# Substitutions at the interface of a nanobody designed against ParE

The target is the plasmid stabilization system protein ParE from Desulfovibrionaceae: MGNDAWSVRWTEGALEDFAEIIRYILVNEGSVTARELTDIIRKDAGQRLKTLPMRGHLVPELLQVSREYKEIHIKGFRMVYLPLKAEKTVWIMLVTRAQRSISSMLRKRLMPSVQNKSTPHN

The starting binder is a nanobody (VHH) of 117 residues: QLQLVESGGGLVQAGGSLRLSCTASGSLFFVGWFRQGPGKEREFVAYINIRSGSTYYADSVKGRFTISRDNAKNTLYLQMNSLKSEDTAVYYCAAFSNDEDNIFLVWGKGTRVTVSS

Co-folded model of the target and the binder:
Amino acid sequence: MGNDAWSVRWTEGALEDFAEIIRYILVNEGSVTARELTDIIRKDAGQRLKTLPMRGHLVPELLQVSREYKEIHIKGFRMVYLPLKAEKTVWIMLVTRAQRSISSMLRKRLMPSVQNKSTPHN
Amino acid sequence: QLQLVESGGGLVQAGGSLRLSCTASGSLFFVGWFRQGPGKEREFVAYINIRSGSTYYADSVKGRFTISRDNAKNTLYLQMNSLKSEDTAVYYCAAFSNDEDNIFLVWGKGTRVTVSS
Repeated sequence: MGNDAWSVRWTEGALEDFAEIIRYILVNEGSVTARELTDIIRKDAGQRLKTLPMRGHLVPELLQVSREYKEIHIKGFRMVYLPLKAEKTVWIMLVTRAQRSISSMLRKRLMPSVQNKSTPHN
Repeated sequence: QLQLVESGGGLVQAGGSLRLSCTASGSLFFVGWFRQGPGKEREFVAYINIRSGSTYYADSVKGRFTISRDNAKNTLYLQMNSLKSEDTAVYYCAAFSNDEDNIFLVWGKGTRVTVSS
């Protein structure tokens, strides 16, 4: 478990997604709530993705394109990620509210960079 | 420890200008500028999207404040012109860590801006 842990990394696109969410929470719900959400993401997603990244769900919007992407749901948000087994690295690709349509986001961010490359940049 | 360091605050006369800076450790990702006036809740001031360069401002500062950033210095700037007494506040930048195990929200200590008549 310790030496078998995966690295978790965030694409620039995913970081921008998260910053947008945090800004919204800061404006509408305050700094305590924003800190709590950040802590939940750190603890829950971090733990699950570092230890058992292959247990995430397939991304329904991508089933006809790629089965390599997975998602987890936390506090009403979807986190789409790509586990790269050879590098033992999880790349968080996109974070959005569960109700938000992500087909256009996925098309714009993932399709151009989905070629068999190991360095995803959104 | 990861750090956000604000600077540039001070005492200025109404109508004057100040430029605030926020320098981040290399693993921090900026959320934006905020402020807290006396007896008020912390409020959003400005944000610049790192990818598109698009800017966003609170209505109360639009046209008077300009946000920008220097990626090489990992520094966020807030140019404040035509300052009013209502702009008196402690100004904070916010960021979150981009470290594998340590995604958490970071605030600077803040820099005080006082606008006098």

The site centres on a target helix bearing hydrophobic L15, F18, A19, I22, L26 and V27 alongside charged E12, E16, E20 and R23. The target also contributes a strand from S7 to W10 and further helical residues, including A34, T38, R42 and K50.

Every structure and binding effect here is a computed estimate, presumably reasonable but never measured. Each mutant is compared with the reference, the best design so far, which is initially the starting binder. Numbering is sequential along each chain and follows no antibody scheme. Residues belong to the binder unless identified as the target's.

1. The first mutant combines Y47F and E100R. Y47 hydrogen-bonds to target E16 and R23 and lies against the latter, while E100 only grazes target V8 and R9. On this prediction, the pair would make binding weaker. F47 still meets target R23 but forms no hydrogen bonds, and R100 stays peripheral. The missing hydroxyl is a likely cause, although the charge reversal may contribute.

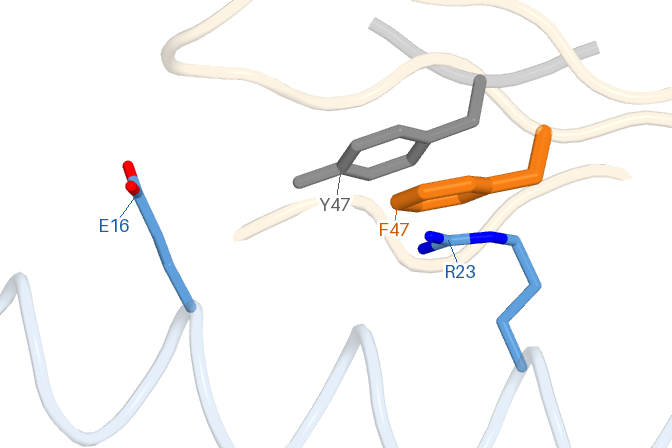
Y47F beside target E16 and R23, with the old side chain in gray, the new one in orange and target residues in blue. These views use one predicted model apiece and draw its polar contacts as dashes; only those that persist from model to model count as bonds in the text.

2. N98D alters a residue resting on target L15, and I103V shortens one that contacts target W10 and F18 and forms a backbone hydrogen bond with target R42. The bottom line is that predicted binding is about the same, and the reference stays. D98 merely brushes target W10, while V103 settles against target W10 and L15. These contacts may offset those lost, which include a hydrogen bond from R51 to the backbone of target N122.

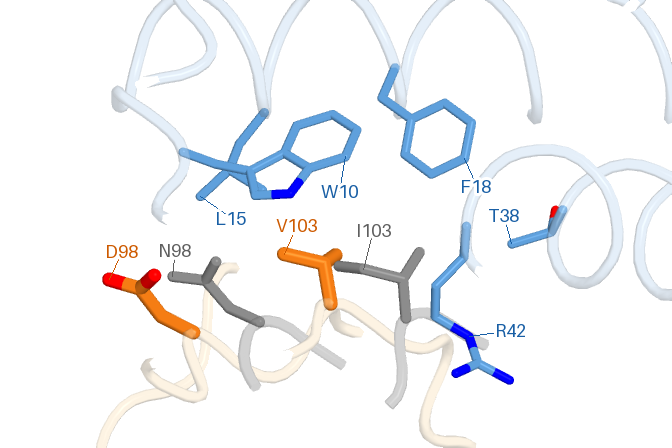
I103V and N98D with target W10, L15, F18, T38 and R42.

3. I50R and R51T move an arginine back one position. I50 scarcely reaches target E16, whereas R51 contacts target G13, bonds to the backbone of target N122 and sits near the like charge of target R109. Relative to the reference, the modelled interaction is neither stronger nor weaker, and the pair is not kept. R50 gains a salt bridge to target E12 and a backbone hydrogen bond with target E16, but T51 makes little contact. Gain and loss may cancel.

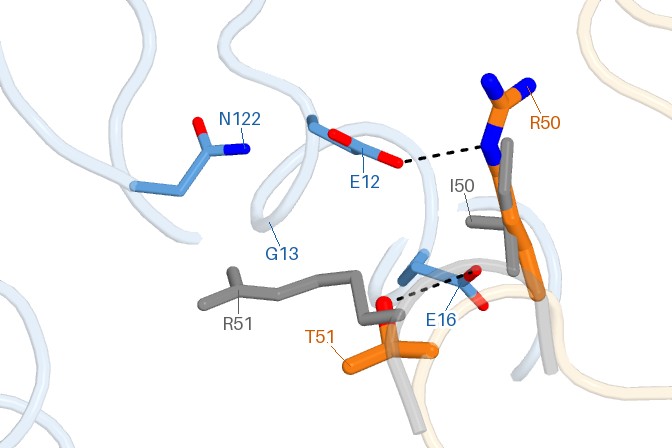
R51T and I50R with target E12, G13, E16 and N122.

4. Y47L and R51L put leucines in place of the tyrosine bonded to target E16 and R23 and the arginine beside target G13 and N122. In terms of predicted binding, this is a large step backward. The binder cannot be placed reliably, so its new contacts are unknown. Since mutant 3 tolerates losing R51, suspicion falls more on the loss of Y47.

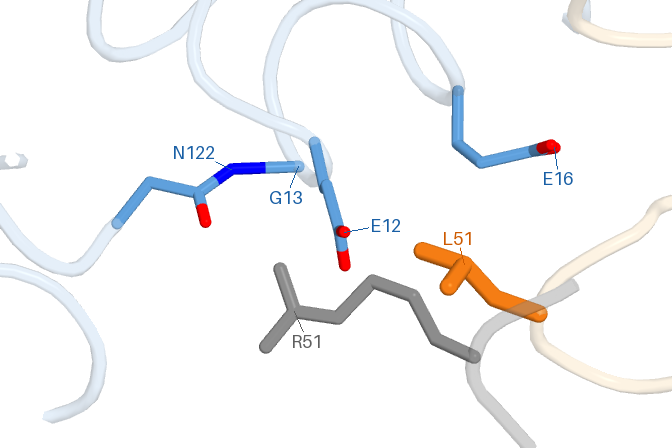
R51L with target E12, G13, E16 and N122.

5. E100L removes a charge at the fringe of target V8 and R9, and I103W enlarges the side chain against target W10 and F18. On this prediction, binding would be weaker. W103 keeps those partners and also presses against target I41 and R42, while L100 remains marginal. D101, however, loses contact with target K50, suggesting that one or both substitutions disturb the loop.

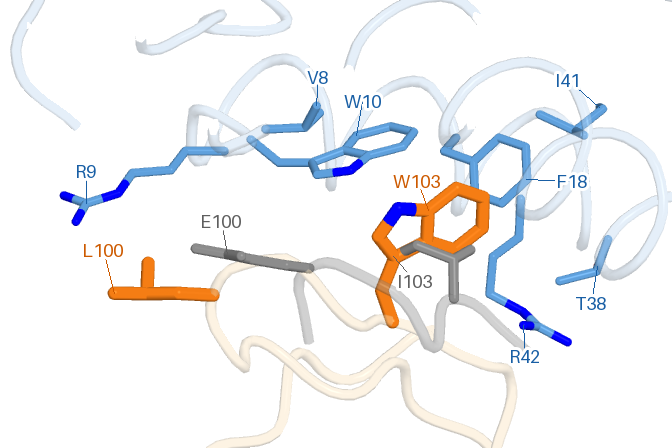
I103W and E100L with target V8, R9, W10, F18, T38, I41 and R42.

6. I50K and I103M replace the isoleucine near target E16 and the one against target W10 and F18. The net result is poorer predicted binding. The new lysine forms a salt bridge with target E12, and M103 lies against target W10, F18 and R42, but D101 again leaves target K50. With valine tolerated in mutant 2, a plausible reading is that longer side chains at 103 displace the neighbouring loop.

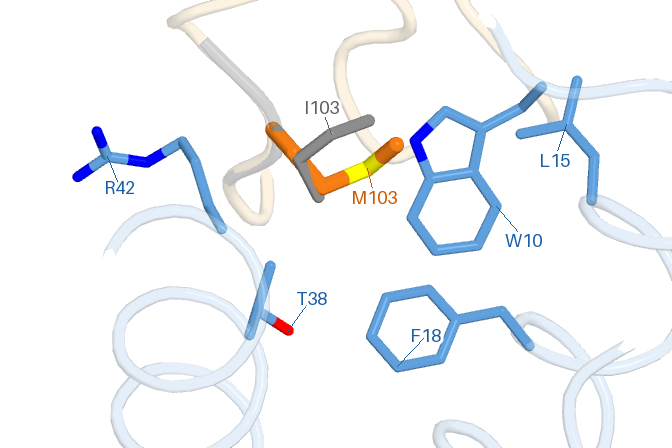
I103M with target W10, L15, F18, T38 and R42.

7. V31Q and Y47H change residues that both lie against target R23, with Y47 also bonding to target E16. Relative to the reference, the computed interaction is much weaker. No dependable binding geometry emerges. Making both side chains more polar may spoil the surface on which the target arginine rests.

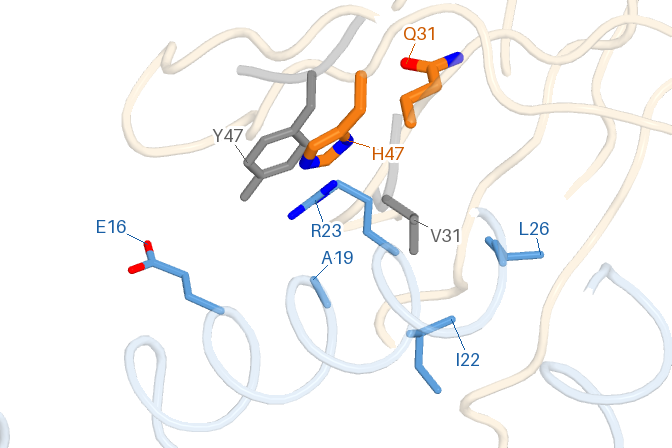
Y47H and V31Q with target E16, A19, I22, R23 and L26.

8. F29N removes a ring covering target L15 and E16, and V31D puts an acid in place of the valine against target R23. For binding, the pair is predicted to be a major step backward. The arrangement of the complex is uncertain. Although aspartate could in principle pair with arginine, that opportunity apparently does not repay the loss of nonpolar surface.

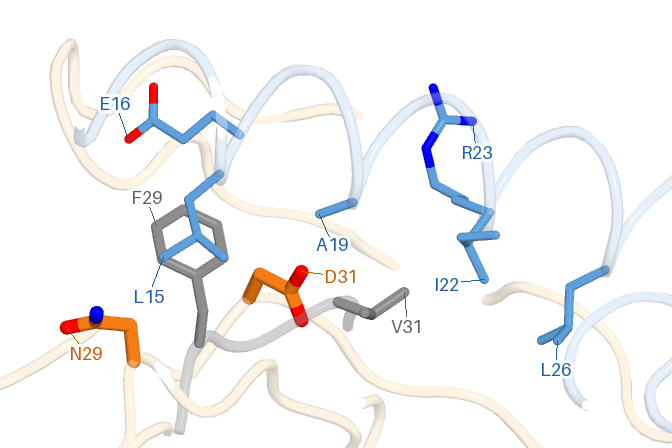
F29N and V31D with target L15, E16, A19, I22, R23 and L26.

9. D101W replaces the aspartate against target K50, and L105Q replaces a leucine lightly touching target I22 and T38. On this prediction, the substitutions would make binding far weaker. There is no trustworthy pose to explain why. Either a bulky ring replacing a small acid or an amide facing a largely nonpolar patch could be responsible.

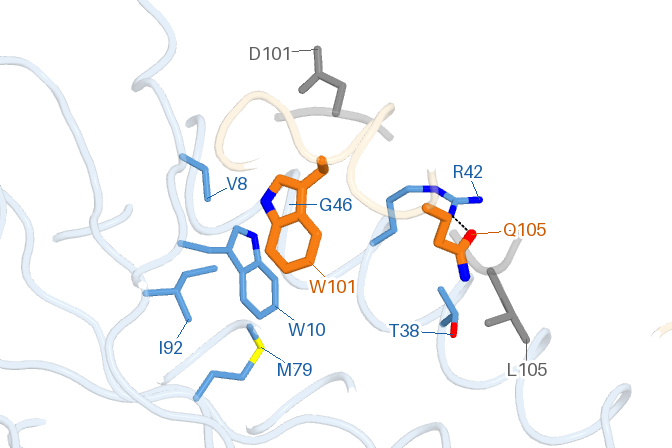
D101W and L105Q with target V8, W10, T38, R42, G46, M79 and I92.

10. V31W greatly enlarges the residue against target R23, and E100M neutralizes the one skirting target V8 and R9. The upshot is much poorer predicted binding. The model finds no convincing placement for the binder. Tryptophan may be too large beside the target helix, though its effect cannot be separated from that of the lost charge.

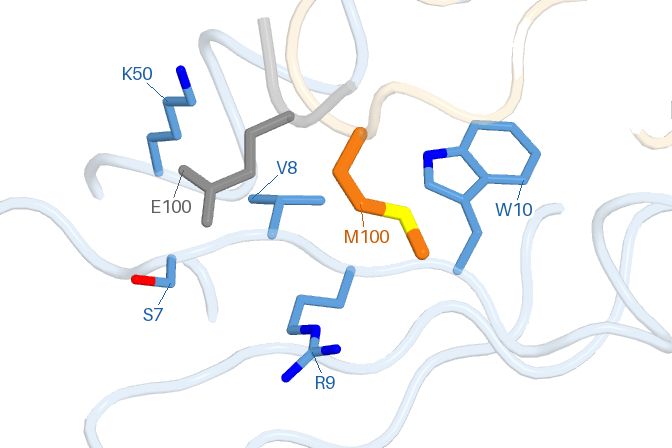
E100M with target S7, V8, R9, W10 and K50.

11. V31M and L105F offer larger hydrophobic groups where valine meets target R23 and leucine grazes target I22 and T38. Compared with the reference, the interaction is expected to be weaker. M31 spreads over target A19, I22 and R23, and F105 over target I22 and L26, but Y47 loses its hydrogen bond to target E16. The added bulk may shift the binder on the helix.

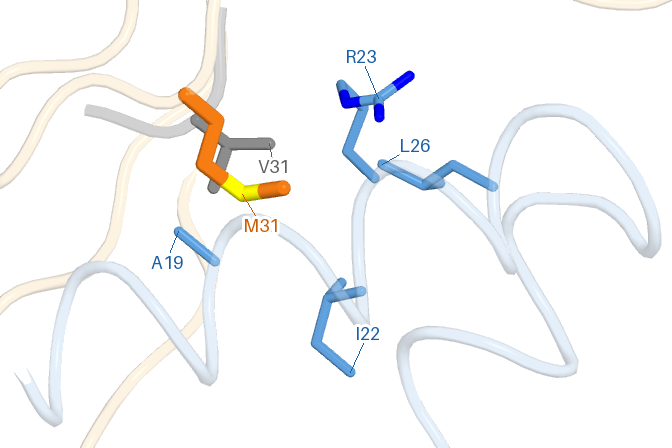
V31M with target A19, I22, R23 and L26.

12. F29I trades the ring on target L15 and E16 for a branched chain, and V31T introduces a hydroxyl next to target R23. In terms of modelled binding, this is a severe setback. No reliable complex is obtained. Since isoleucine stays hydrophobic and threonine is about the size of valine, at least one of these positions seems to need a close match in shape and polarity.

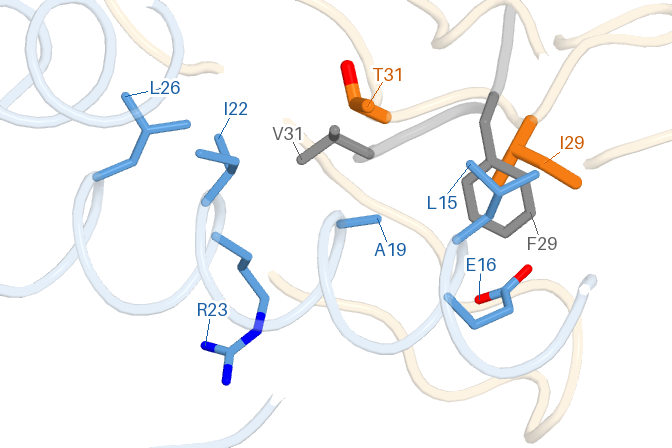
F29I and V31T with target L15, E16, A19, I22, R23 and L26.

13. N98Y and N102E replace an asparagine resting on target L15 and another just within reach of target R42. On this prediction, binding would be much stronger, and the mutant becomes the reference. Y98 stays on target L15, while E102 lies along target R42 and forms salt bridges with target R42 and K50. Charge pairing is the most visible explanation, though the new ring may share the credit. Neighbouring contacts also change: D101 now meets target S7, and L105 nestles against target I22, A34 and T38.

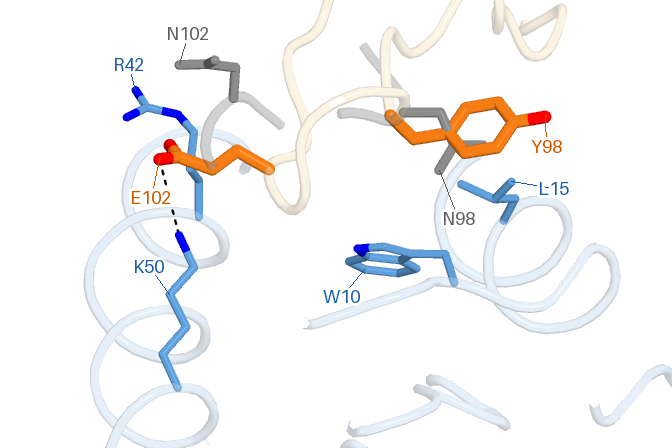
N102E and N98Y with target W10, L15, R42 and K50.

14. With Y98 and E102 carried forward, F96I alters the residue on target F18, A19 and I22, and L105H the one on target I22, A34 and T38. The bottom line is far poorer predicted binding. I96 keeps the same partners, but H105 loses target A34. Y98 gains contact with target W10, while I103 no longer lies against target R42. These modest shifts do not fully explain so large a drop, but the hydrophobic surface may be less well filled.

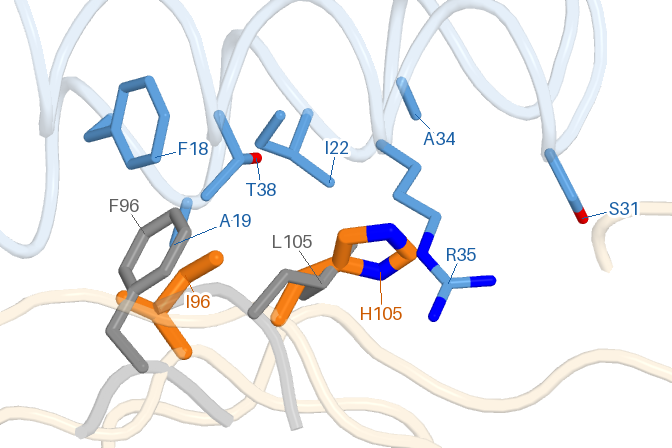
F96I and L105H with target F18, A19, I22, S31, A34, R35 and T38.

15. D101L removes the acid beside target S7, and L105W enlarges the leucine against target I22, A34 and T38. Relative to the reference, the predicted interaction is far weaker. The binder's position is too uncertain to assign contacts. As in mutant 9, the result suggests that the aspartate, the leucine or both are hard to replace.

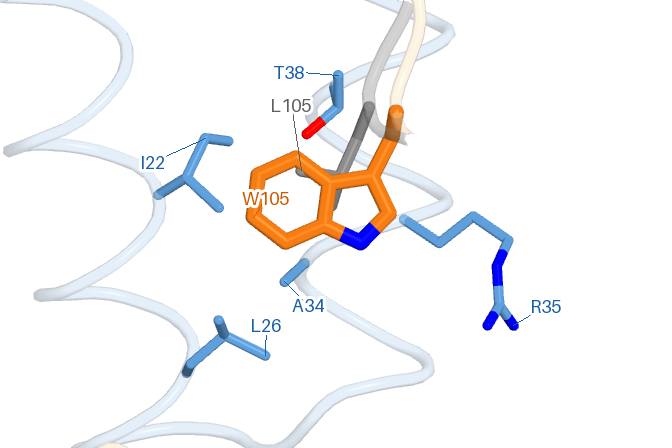
L105W with target I22, L26, A34, R35 and T38.

16. Y47V and F104V exchange aromatic rings for valines. In the reference, Y47 bonds to target E16 and contacts target R23, while F104 leans on target R42. In terms of expected binding, this is a long step backward. V47 touches target R23 and V27, V104 has no lasting contact, and E102 loses its salt bridge to target K50. N49 and R51 find new polar partners, which suggests a shifted binder that cannot make up for the missing rings.

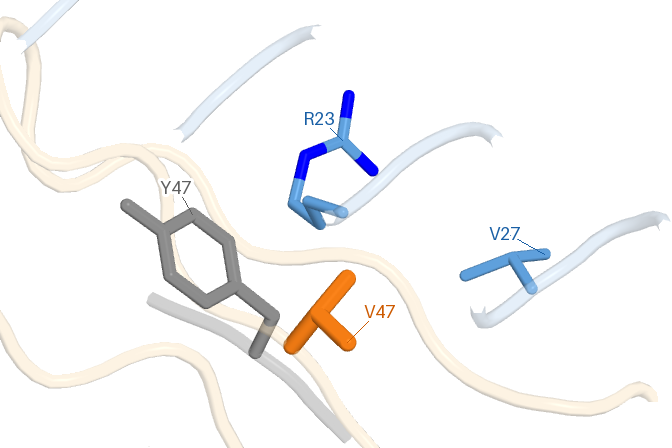
Y47V with target R23 and V27, the old binder superimposed on the new pose.

17. V31D adds an acid where valine contacts target R23 and shares a backbone hydrogen bond with it, and D101L removes the acid beside target S7. On this prediction, the pair would weaken binding greatly. No well-defined pose results. Both substitutions also fare badly with other partners, in mutants 8 and 15, so either or both may be harmful.

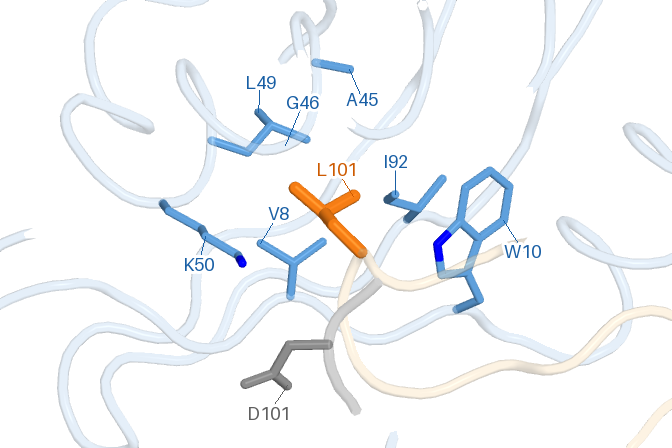
D101L superimposed on the earlier design's pose, with target V8, W10, A45, G46, L49, K50 and I92.

18. V31M lengthens the residue against target R23, and F104H puts a smaller, polar ring in place of the one on target R42. Overall, computed binding is much poorer. Neither new side chain holds a steady contact. F44 parts from target R23 and, as in mutant 11, Y47 loses its bond to target E16. That recurrence hints that M31 unsettles the fit, despite new contacts from F29 and F30 to target A19 and from R51 to target E16.

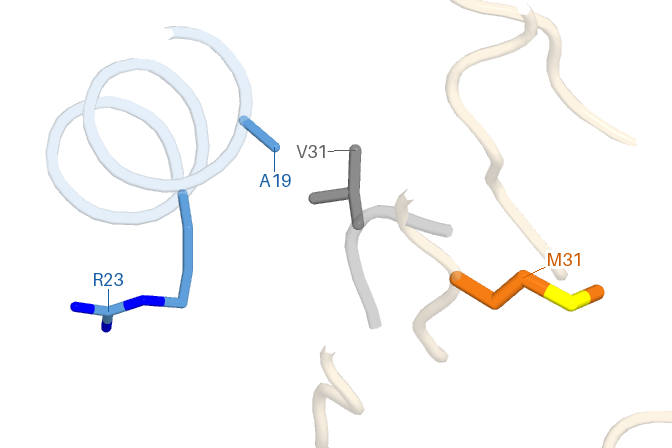
V31M with target A19 and R23.

19. N49R brings a positive charge to a position touching target E16, and Y98F removes the hydroxyl from the ring on target L15. Relative to the reference, the predicted interaction is stronger, and both substitutions are kept. R49 forms salt bridges with target E16 and E20, and F98 contacts target W10 and L15. Y47 loses its hydrogen bond to target E16, a role the arginine may take over. Charge pairing and aromatic packing could both contribute.

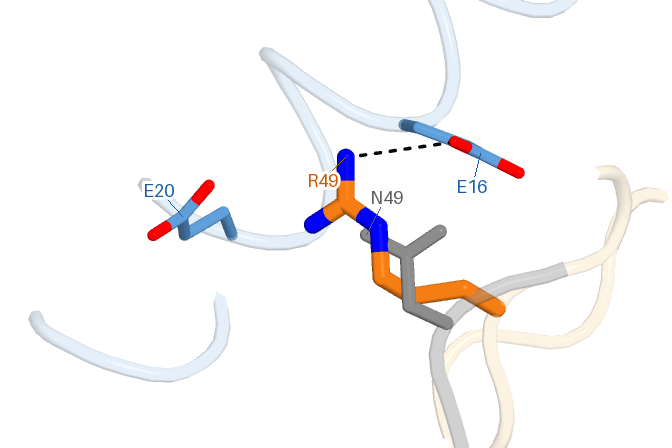
N49R with target E16 and E20.

Mutant 19 is the best design overall. It carries N49R, N98F and N102E, has a confidently modelled interface, and is predicted to bind far better than the starting binder.

Its sequence is: QLQLVESGGGLVQAGGSLRLSCTASGSLFFVGWFRQGPGKEREFVAYIRIRSGSTYYADSVKGRFTISRDNAKNTLYLQMNSLKSEDTAVYYCAAFSFDEDEIFLVWGKGTRVTVSS

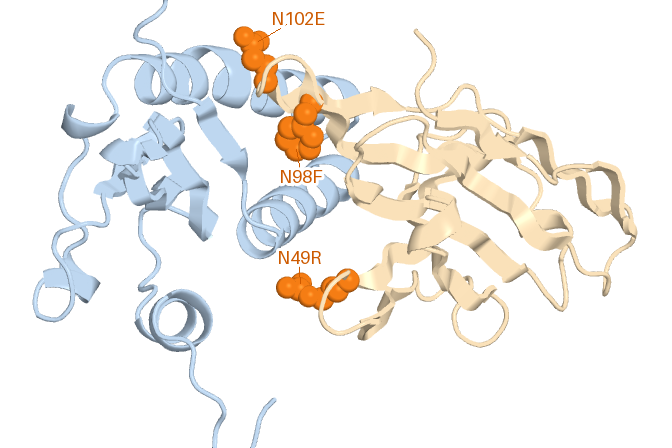
The whole final complex, with the target in pale blue, the binder in pale orange and the side chains that differ from the start as orange spheres.

The predictions favor a hydrophobic centre flanked by complementary charges. Phenylalanines at 29, 96 and 98, together with I103 and L105, cover target W10, L15, F18, A19 and I22. V31, F44 and Y47 surround target R23, while F34 and W107, which are never varied, meet target L26. On one flank, the favored design places arginine at 49 against target E16 and E20. On the other, it places glutamate at 102 against target R42 and K50, with an aromatic F104 alongside. In that design D101 also pairs with target R9.

Because all substitutions come in pairs, preferences at single positions remain inferences. With that caution, the predictions favor keeping a compact valine at 31, tyrosine at 47, aspartate at 101, leucine at 105 and phenylalanine at 29, 96 and 104. They disfavor polar replacements at 29, 31 and 105, and extra bulk at 31, 103 and 105, even when the larger side chain touches more of the target.